Designing a nanobody against staphylococcal VraC

The target was VraC, a small protein from Staphylococcus. The site was a largely helical surface bordered by strands and loops, with charged and polar side chains at one end and several aromatic ones farther along. The binder was a nanobody, a single antibody domain with three variable loops (CDR1, CDR2 and CDR3) on a framework. All structures and outcomes here were computed predictions, untested by experiment.

Target sequence: MQHYLLDSNQRLNVSFSKDSVAAYYQCFNQPYRKEVPPLMCASLWPKFDLFKKYANSELILTKSAINQTQKIEVDTIYVGHLEDIECRQTRNITRYTMALTLTKNDQHVITVTQTFIKAMK

Starting nanobody: EVQLVESGGGQVETGGSLRLSCQASGSTSGINYTAWFRQRPGKEREFVATIASKNGATTYGSSVKGRFTISRDNAKSTVYLQMNSLKPEDTAVYYCYAFLTFGESWGQGTQVTVSS

Modelled complex:
Amino acid sequence: MQHYLLDSNQRLNVSFSKDSVAAYYQCFNQPYRKEVPPLMCASLWPKFDLFKKYANSELILTKSAINQTQKIEVDTIYVGHLEDIECRQTRNITRYTMALTLTKNDQHVITVTQTFIKAMK
Amino acid sequence: EVQLVESGGGQVETGGSLRLSCQASGSTSGINYTAWFRQRPGKEREFVATIASKNGATTYGSSVKGRFTISRDNAKSTVYLQMNSLKPEDTAVYYCYAFLTFGESWGQGTQVTVSS
């Protein structure tokens, strides 16, 4: 019972480089802005041990929910925390819900909650 | 995880052509788009071209539009940059970049040198 929470305590210093954010805006043919698009937070998930156990799986994003209270700025260090919210398997489909929260100076910046499925044959 | 390896760089005279390749390995089905960037001597890294994985839509930087073409071969997990009508100002290290559903990846870069 104790092991299911060990990875959920991990906190990492994370940031978004100007180059990565610029590439995102360019892909969608938008002018560059210093503000980081919230969905780029998904790029941070592989840094967390909790996510790495799923990294070689074929996952399909089915839902995103965003609760943002402050702007995310390029080249700025935030503290990231990834949590496993739910994992359910029905037939050949495994459903995962995880949330990544960023803080700065102990203040909430954003929570991105994403749900994925894994198809099995 | 996705690893990107660029190739095809080298020296070429003004007006010449080169084709760069970016081969992806690992969990490549998670790539949402692939892009090329370049860093000219003494300059910041700048955008060159992008191709979206879903629909193949492309976008180009203004300095290369009409001369460069980005394309892909999904069977080889490879993205190409065809560079025509090369000029000395195209001299740079060219980097492949992939944005993933989860994560991002940069290649190590390949040098392109255009001589007069």
């Amino acid at each position: 019972m104790q092991h299911y929470l060990l990875d959920s305590n991990q906190r990492l210093n994370v940031s978004f480089s100007k180059d990565s954010v610029a590439a995102y805006y360019q892909c969608f043919n938008q002018p560059y802005r210093k503000e980081v698009p919230p969905l780029m937070c998904a790029s941070l998930w592989p840094k967390f041990d909790l996510f790495k156990k799923y990294a070689n799986s074929e996952l399909i994003l089915t839902k995103s929910a965003i609760n943002q209270t402050q702007k995310i700025e390029v080249d700025t260090i935030y503290v990231g925390h990834l949590e496993d919210i739910e994992c359910r398997q029905t037939r050949n489909i495994t459903r995962y819900t995880m949330a990544l929260t960023l803080t700065k100076n102990d203040q909430h910046v954003i929570t991105v909650t994403q749900t994925f499925i894994k198809a099995m044959k | 995880e996705v690893q990107l390896v660029e190739s095809g760089g080298g020296q070429v005279e003004t007006g010449g052509s080169l084709r760069l390749s970016c081969q992806a390995s690992g969990s490549t089905s998670g790539i949402n788009y692939t892009a090329w960037f370049r860093q000219r001597p003494g300059k910041e890294r700048e955008f060159v071209a992008t191709i979206a994985s879903k629909n193949g839509a492309t976008t180009y930087g203004s300095s290369v539009k009409g001369r460069f073409t980005i394309s892909r071969d999904n069977a080889k997990s490879t993205v190409y940059l065809q560079m025509n009508s090369l000029k000395p100002e195209d001299t740079a290290v060219y980097y492949c970049y992939a944005f993933l559903t989860f994560g991002e990846s940069w290649g190590q870069g390949t040098q392109v040198t255009v001589s007069s």

Residues were numbered sequentially along each chain, without an antibody numbering scheme. At the start, the binder's framework residues Glu44 and Arg45 formed salt bridges with target Lys18 and Asp19. Binder Tyr33, Phe37, Phe47 and Tyr97 lay along the helix bearing Ala23, Gln26 and Cys27, while CDR3 extended toward target Trp45. Each mutant was made from, and compared with, the best design up to that point, called the parent sequence.

The first mutant changed serine 29 to arginine in CDR1 and phenylalanine 102 to asparagine in CDR3, and was predicted to bind far less tightly than the parent sequence. It could not be placed reliably on the target. Ser29 had only grazed target Glu58, whereas Phe102 had nestled against target Trp45, Pro46, Phe51 and Phe116. A small amide would cover that hydrophobic patch poorly, although the arginine may also have contributed.

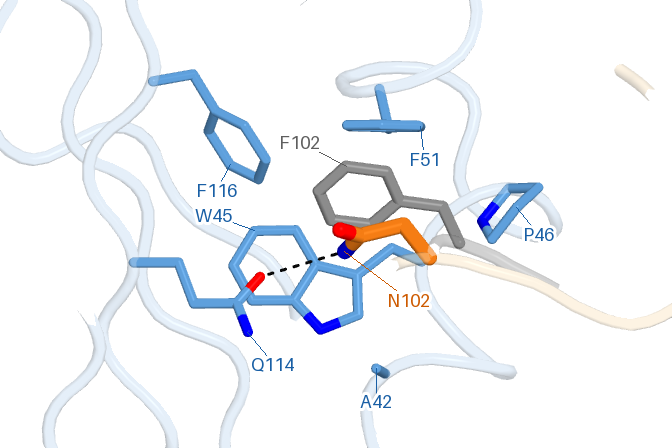
Phenylalanine 102 to asparagine near target Trp45, Pro46, Phe51 and Phe116, with the old side chain gray, the new one orange and target residues blue. These views use one predicted model apiece and draw its polar contacts as dashes; the text counts only contacts that most of the models share.

With tyrosine 97 changed to arginine at the base of CDR3, the modelled complex was much looser, with no dependable binding position. The tyrosine ring had rested on target Ala23. An alanine methyl group offers nothing to a charge, so the arginine probably gave up a snug nonpolar contact without compensation.

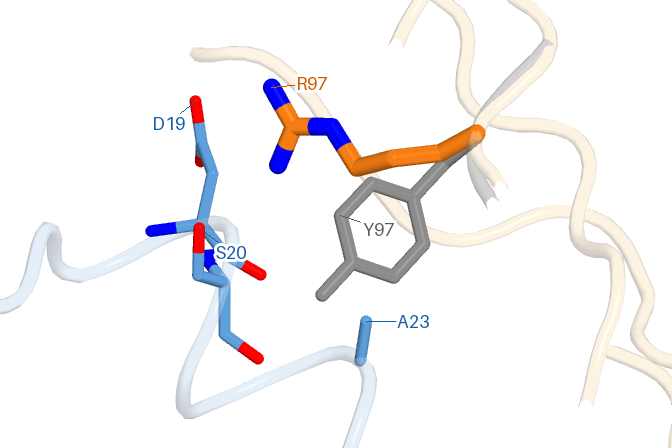
Tyrosine 97 to arginine, overlaid on the parent's pose, beside target Asp19, Ser20 and Ala23.

When we changed threonine 59 to alanine in CDR2 and phenylalanine 102 to glutamine, we saw far looser predicted binding and no settled arrangement. Thr59 had merely brushed target Gln26, Cys27 and Asn29. Suspicion therefore fell again on replacing the ring at 102 with a polar amide, though the changes were not separated.

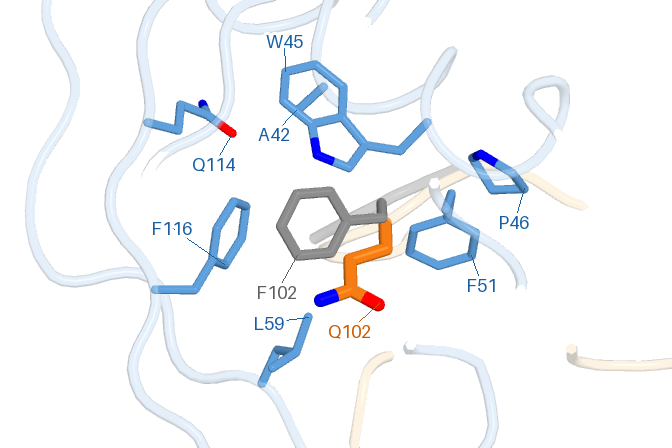
Phenylalanine 102 to glutamine near target Trp45, Pro46, Phe51 and Phe116.

Once threonine 59 to aspartate and tyrosine 97 to arginine were introduced together, predicted binding weakened sharply, and the nanobody's placement was uncertain. Arg97 had been enough to do this alone, presumably by spoiling the contact with target Ala23. The mutant thus said little about an aspartate at the rim of the site.

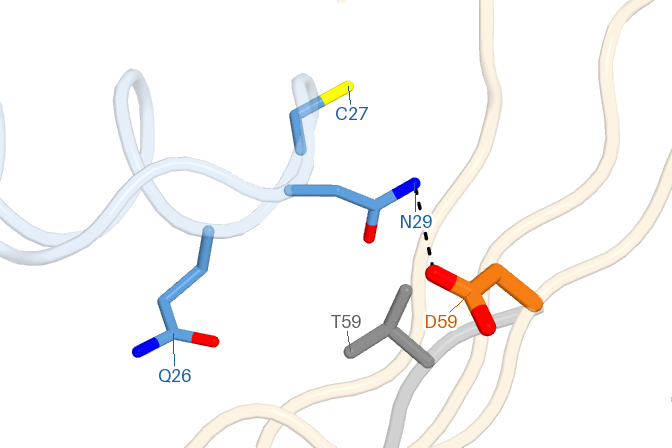
Threonine 59 to aspartate beside target Gln26, Cys27 and Asn29.

Changing tyrosine 33 to phenylalanine in CDR1 and glycine 103 to alanine in CDR3 seemed to hurt predicted binding greatly, leaving no trustworthy complex. Tyr33 had lain against target Ala23 and Cys27 and hydrogen-bonded to the backbone of Tyr24. Gly103 had skimmed target Ala42, Ser43 and Pro46. Either the missing hydroxyl or a methyl group crowding the loop could have been responsible.

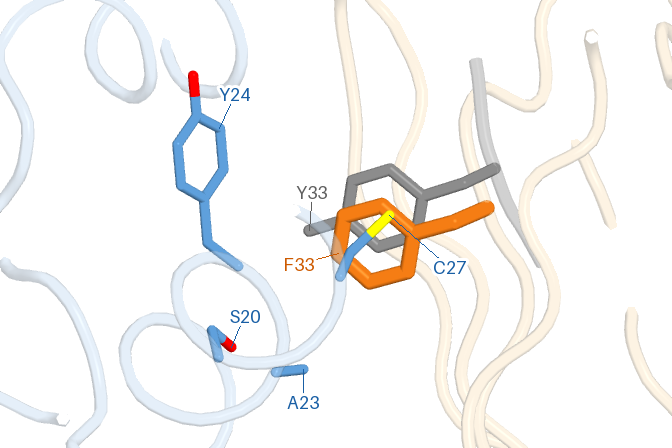
Tyrosine 33 to phenylalanine beside target Ala23, Tyr24 and Cys27.

The mutant changing both phenylalanine 99 and phenylalanine 102 to tyrosine in CDR3 was expected to bind about as tightly as the parent sequence. Residue 99 stayed on target Tyr24 and exchanged Met40 for Phe28. Tyr102 kept the hydrophobic patch, added target Ala42 and hydrogen-bonded to Gln114. Keeping the rings apparently preserved the packing, but the new hydrogen bond brought no net gain, perhaps because burying a hydroxyl costs it its bonds to water.

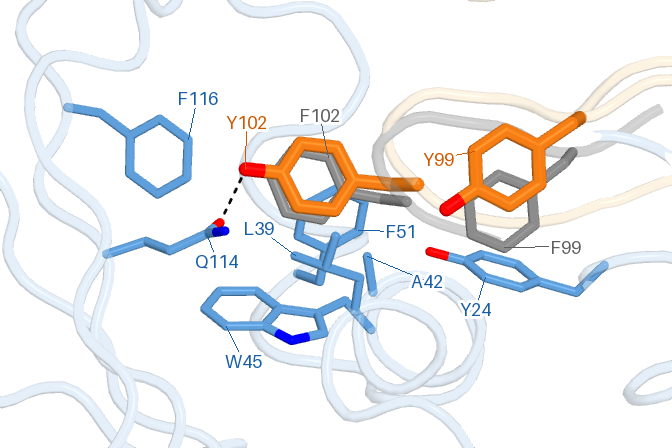
Phenylalanines 99 and 102 changed to tyrosine, with target Tyr24, Trp45, Phe51 and Gln114.

The complex bearing alanine 52 to glutamine in CDR2 was computed to be tighter. Alanine had made no lasting contact, while the longer glutamine reached target Cys27, leaned against it and hydrogen-bonded to its backbone. Backbone groups near the end of a helix often have spare bonding capacity, which an amide can satisfy. This mutant became the parent sequence.

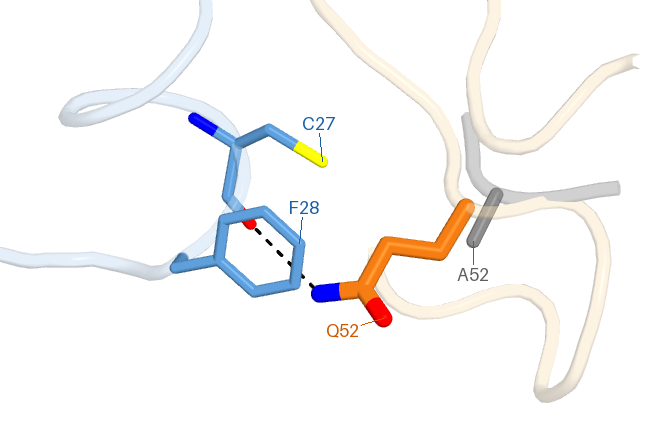
Alanine 52 to glutamine beside target Cys27 and Phe28.

When we changed threonine 50 to valine in CDR2, predicted binding held steady. These side chains have nearly the same shape, and both touched target Cys27, so the threonine hydroxyl appeared to contribute little. The parent sequence kept its threonine.

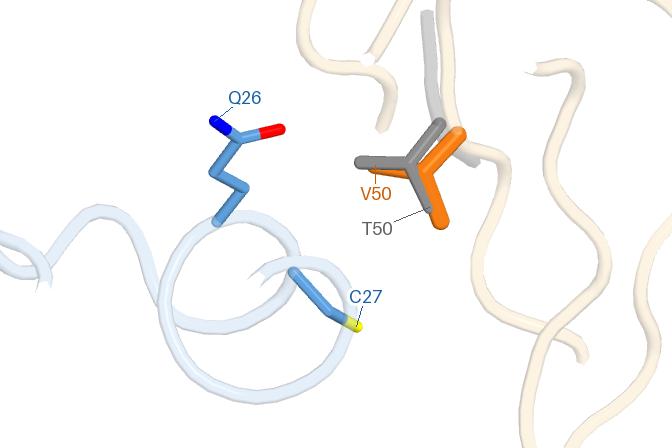
Threonine 50 to valine beside target Gln26 and Cys27.

With glutamine 52 changed to tryptophan, predicted binding weakened. The indole found target Phe28 but gave up the packing and backbone hydrogen bond at Cys27. Nearby, binder Tyr33 lost its contacts with target Ala23 and Tyr24, hydrogen bond included. The bulky ring probably displaced its neighbour, costing more than the new aromatic contact returned.

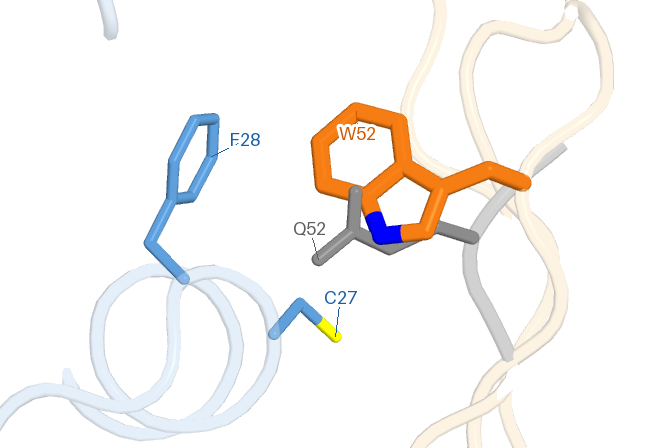
Glutamine 52 to tryptophan beside target Cys27 and Phe28.

The pairing of phenylalanine 102 to glycine with glycine 103 to lysine seemed highly damaging in the prediction, which gave no clear binding position. In the current parent sequence, Phe102 sat against target Trp45, Phe51 and Leu59, and Gly103 made a backbone-to-backbone hydrogen bond with target Ala42. The mutant both removed the ring and put a long, charged side chain where the chains came close, and either might have sufficed.

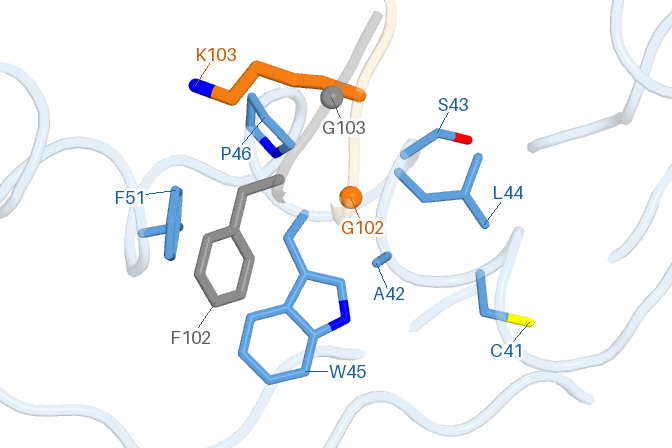
Phenylalanine 102 to glycine and glycine 103 to lysine, overlaid on the parent's pose, near target Ala42, Trp45 and Phe51.

A mutant with threonine 101 to leucine and glycine 103 to aspartate, both in CDR3, was expected to bind far less tightly, and its position was unresolved. Thr101 had touched target Leu61, a reasonable partner for leucine on chemistry alone. Disrupting the close approach of Gly103 to target Ala42 seemed the likelier cause, although extra bulk at 101 could not be excluded.

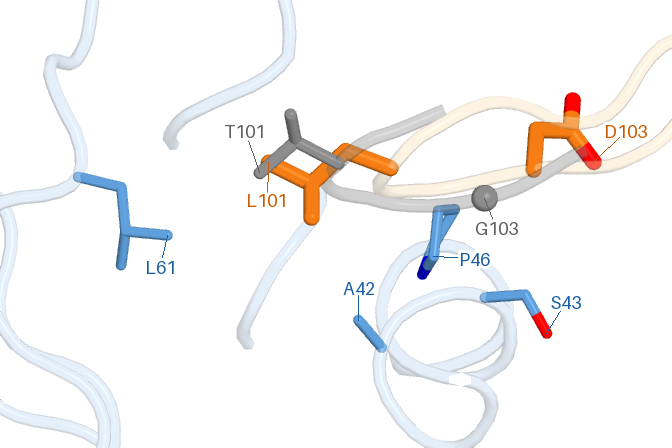
Threonine 101 to leucine and glycine 103 to aspartate near target Ala42, Ser43 and Leu61.

With tyrosine 33 changed to asparagine, the modelled complex was much looser and had no reliable geometry. Tyrosine had spanned target Ala23, Tyr24 and Cys27 and bonded to the Tyr24 backbone. Asparagine can form hydrogen bonds too, but was probably too short and polar to replace the ring against this helix.

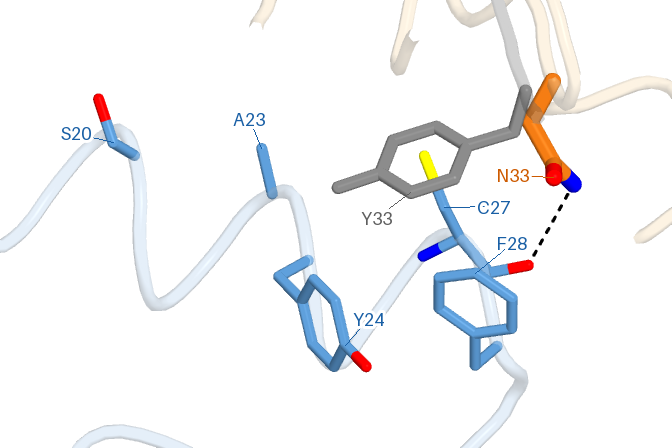
Tyrosine 33 to asparagine beside target Ala23, Tyr24 and Cys27.

When we changed threonine 28 to asparagine in CDR1, we saw tighter predicted binding. Threonine had had no consistent partner. Asparagine hydrogen-bonded to the backbone of target Tyr54, and its own backbone paired with that of target Leu59. Elsewhere, binder Glu104 gained contact with target Ser43. The new bonds plausibly fastened CDR1 to the edge of the site, and this mutant became the parent sequence.

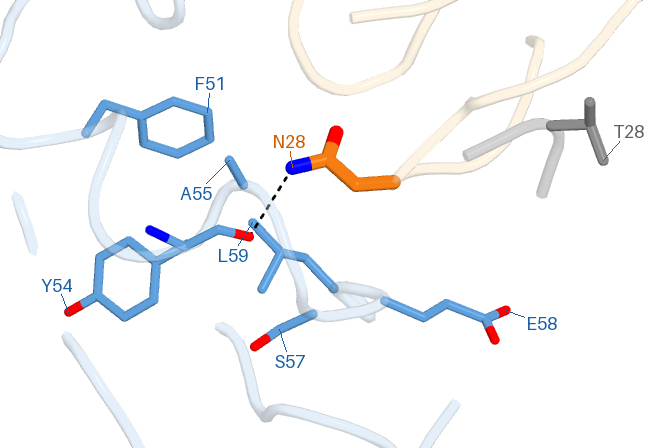
Threonine 28 to asparagine, with the old binder overlaid on the new pose, near target Phe51, Tyr54 and Leu59.

Once tyrosine 33 to phenylalanine and phenylalanine 99 to leucine were introduced, predicted binding improved, and both were carried forward. Phe33 retained target Tyr24, Cys27 and Phe28 and added Ala23. Leu99 kept target Tyr24 but let go of Met40. The smaller leucine may have let the ring settle, though neither change could be credited alone. By this stage Tyr33 no longer made its hydrogen bond, so its hydroxyl may have become expendable. The result also cast suspicion on Ala103 in the earlier Phe33 mutant, although that had a different parent.

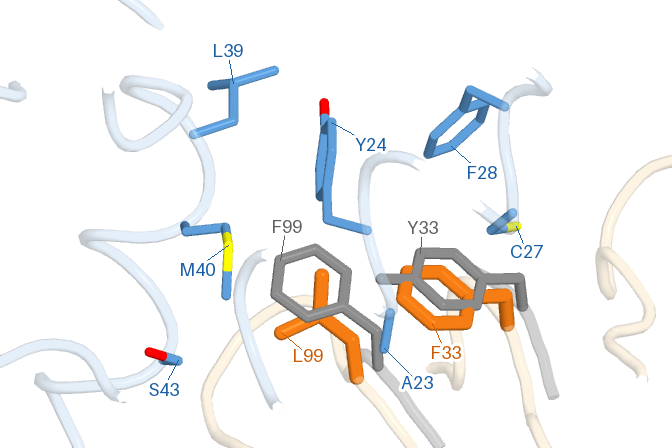
Tyrosine 33 to phenylalanine and phenylalanine 99 to leucine near target Ala23, Tyr24, Cys27 and Met40.

The threonine 101 to methionine change seemed to hurt predicted binding. Both side chains rested on target Leu61, so the contacts did not explain the loss. A compact, branched residue may simply have supported the loop better.

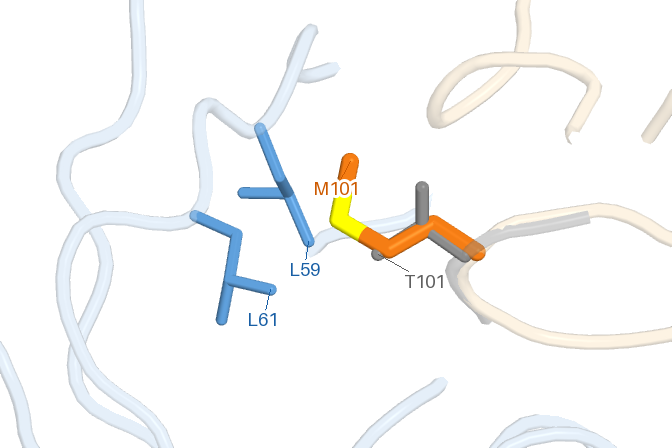
Threonine 101 to methionine beside target Leu59 and Leu61.

The mutant combining threonine 50 to arginine with glycine 103 to histidine was expected to bind far less tightly, and no convincing complex emerged. Thr50 had adjoined target Cys27, and Gly103 had bonded to the Ala42 backbone. Both replacements put large side chains at close contacts, so crowding at either was plausible.

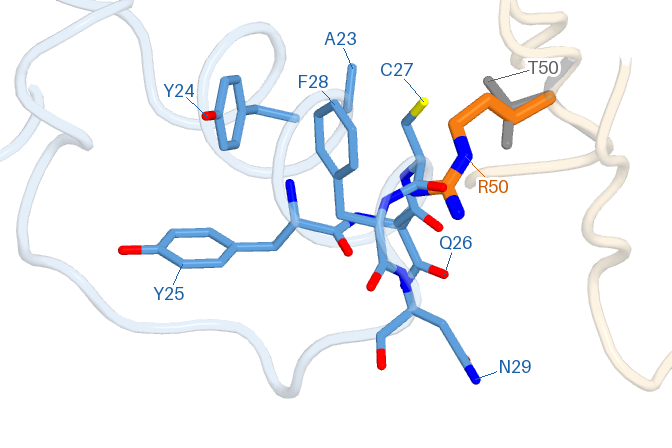
Threonine 50 to arginine, overlaid on the parent's pose, near target Gln26, Cys27 and Phe28.

The complex bearing serine 29 to tryptophan was computed to be looser. Serine had scarcely reached target Leu59, whereas tryptophan covered Phe51, Leu59 and Phe116, and binder Phe102 gained target Ala42, Pro46 and Gln114. However, Asn28 lost its hydrogen bonds to the target backbone, and Thr101 left target Leu61. The added hydrophobic packing apparently did not repay those losses.

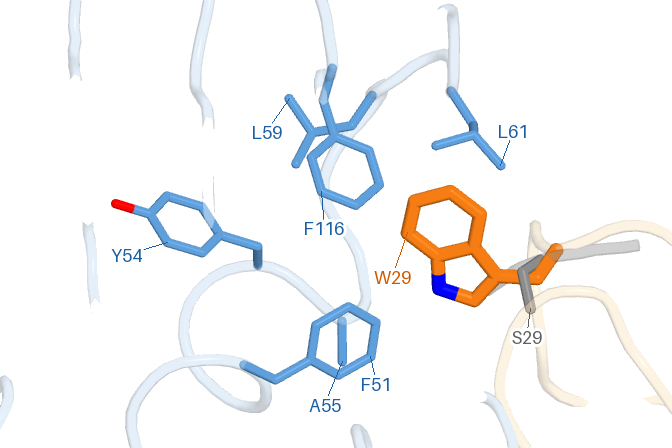
Serine 29 to tryptophan near target Phe51, Leu59 and Phe116.

When we changed threonine 50 to glycine and lysine 54 to serine in CDR2, we saw tighter predicted binding, and both changes were kept. Gly50 gave up target Cys27, and binder residue 54 had no persistent contact before or after. Binder Phe33 gained target Gln26 while leaving Ala23, Tyr24 and Phe28, Leu99 gained target Cys27, and Trp106 gained target Ala23. Removing the threonine may have let the helix reseat, but the serine's share was unknown.

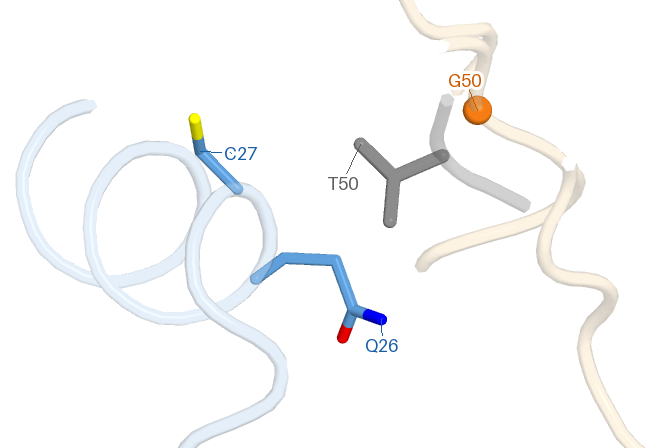
Threonine 50 to glycine beside target Gln26 and Cys27.

That mutant was the best design overall. It differed from the start by Asn28, Phe33, Gly50, Gln52, Ser54 and Leu99, and was predicted to bind far more tightly, with a confidently modelled interface.

Final nanobody: EVQLVESGGGQVETGGSLRLSCQASGSNSGINFTAWFRQRPGKEREFVAGIQSSNGATTYGSSVKGRFTISRDNAKSTVYLQMNSLKPEDTAVYYCYALLTFGESWGQGTQVTVSS

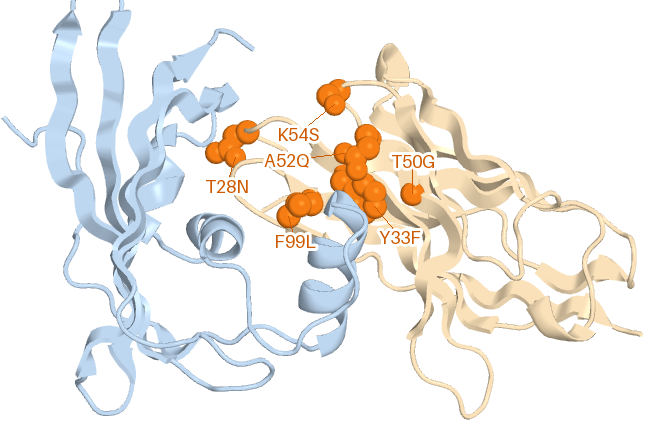
The final complex, with the target pale blue, the binder pale orange and side chains differing from the start as orange spheres.

Overall, the predictions favored nonpolar cover for the target helix running from Ala23 to Cys27, with rings at binder positions 33 and 97, leucine at 99 alongside Phe33, and a small residue at 50. They favored an aromatic residue at 102 against target Trp45 and Phe51, flanked by threonine at 101 and glycine at 103, whose backbone met target Ala42. At the edges, they favored amides that reached the target's backbone: Asn28 at Tyr54 and Leu59, and Gln52 at Cys27. The framework salt bridges to target Lys18 and Asp19, and the contacts of binder Glu104 and Trp106 around target Ser20, were present in the final model but were never tested by mutation.

The changes to avoid were arginine at 97, asparagine at 33, methionine at 101, and tryptophan at 29 or 52, where new packing came at the expense of hydrogen bonds. Every mutant that removed the ring at 102 or added a side chain at 103 was also predicted to bind far more weakly, though each carried a second change.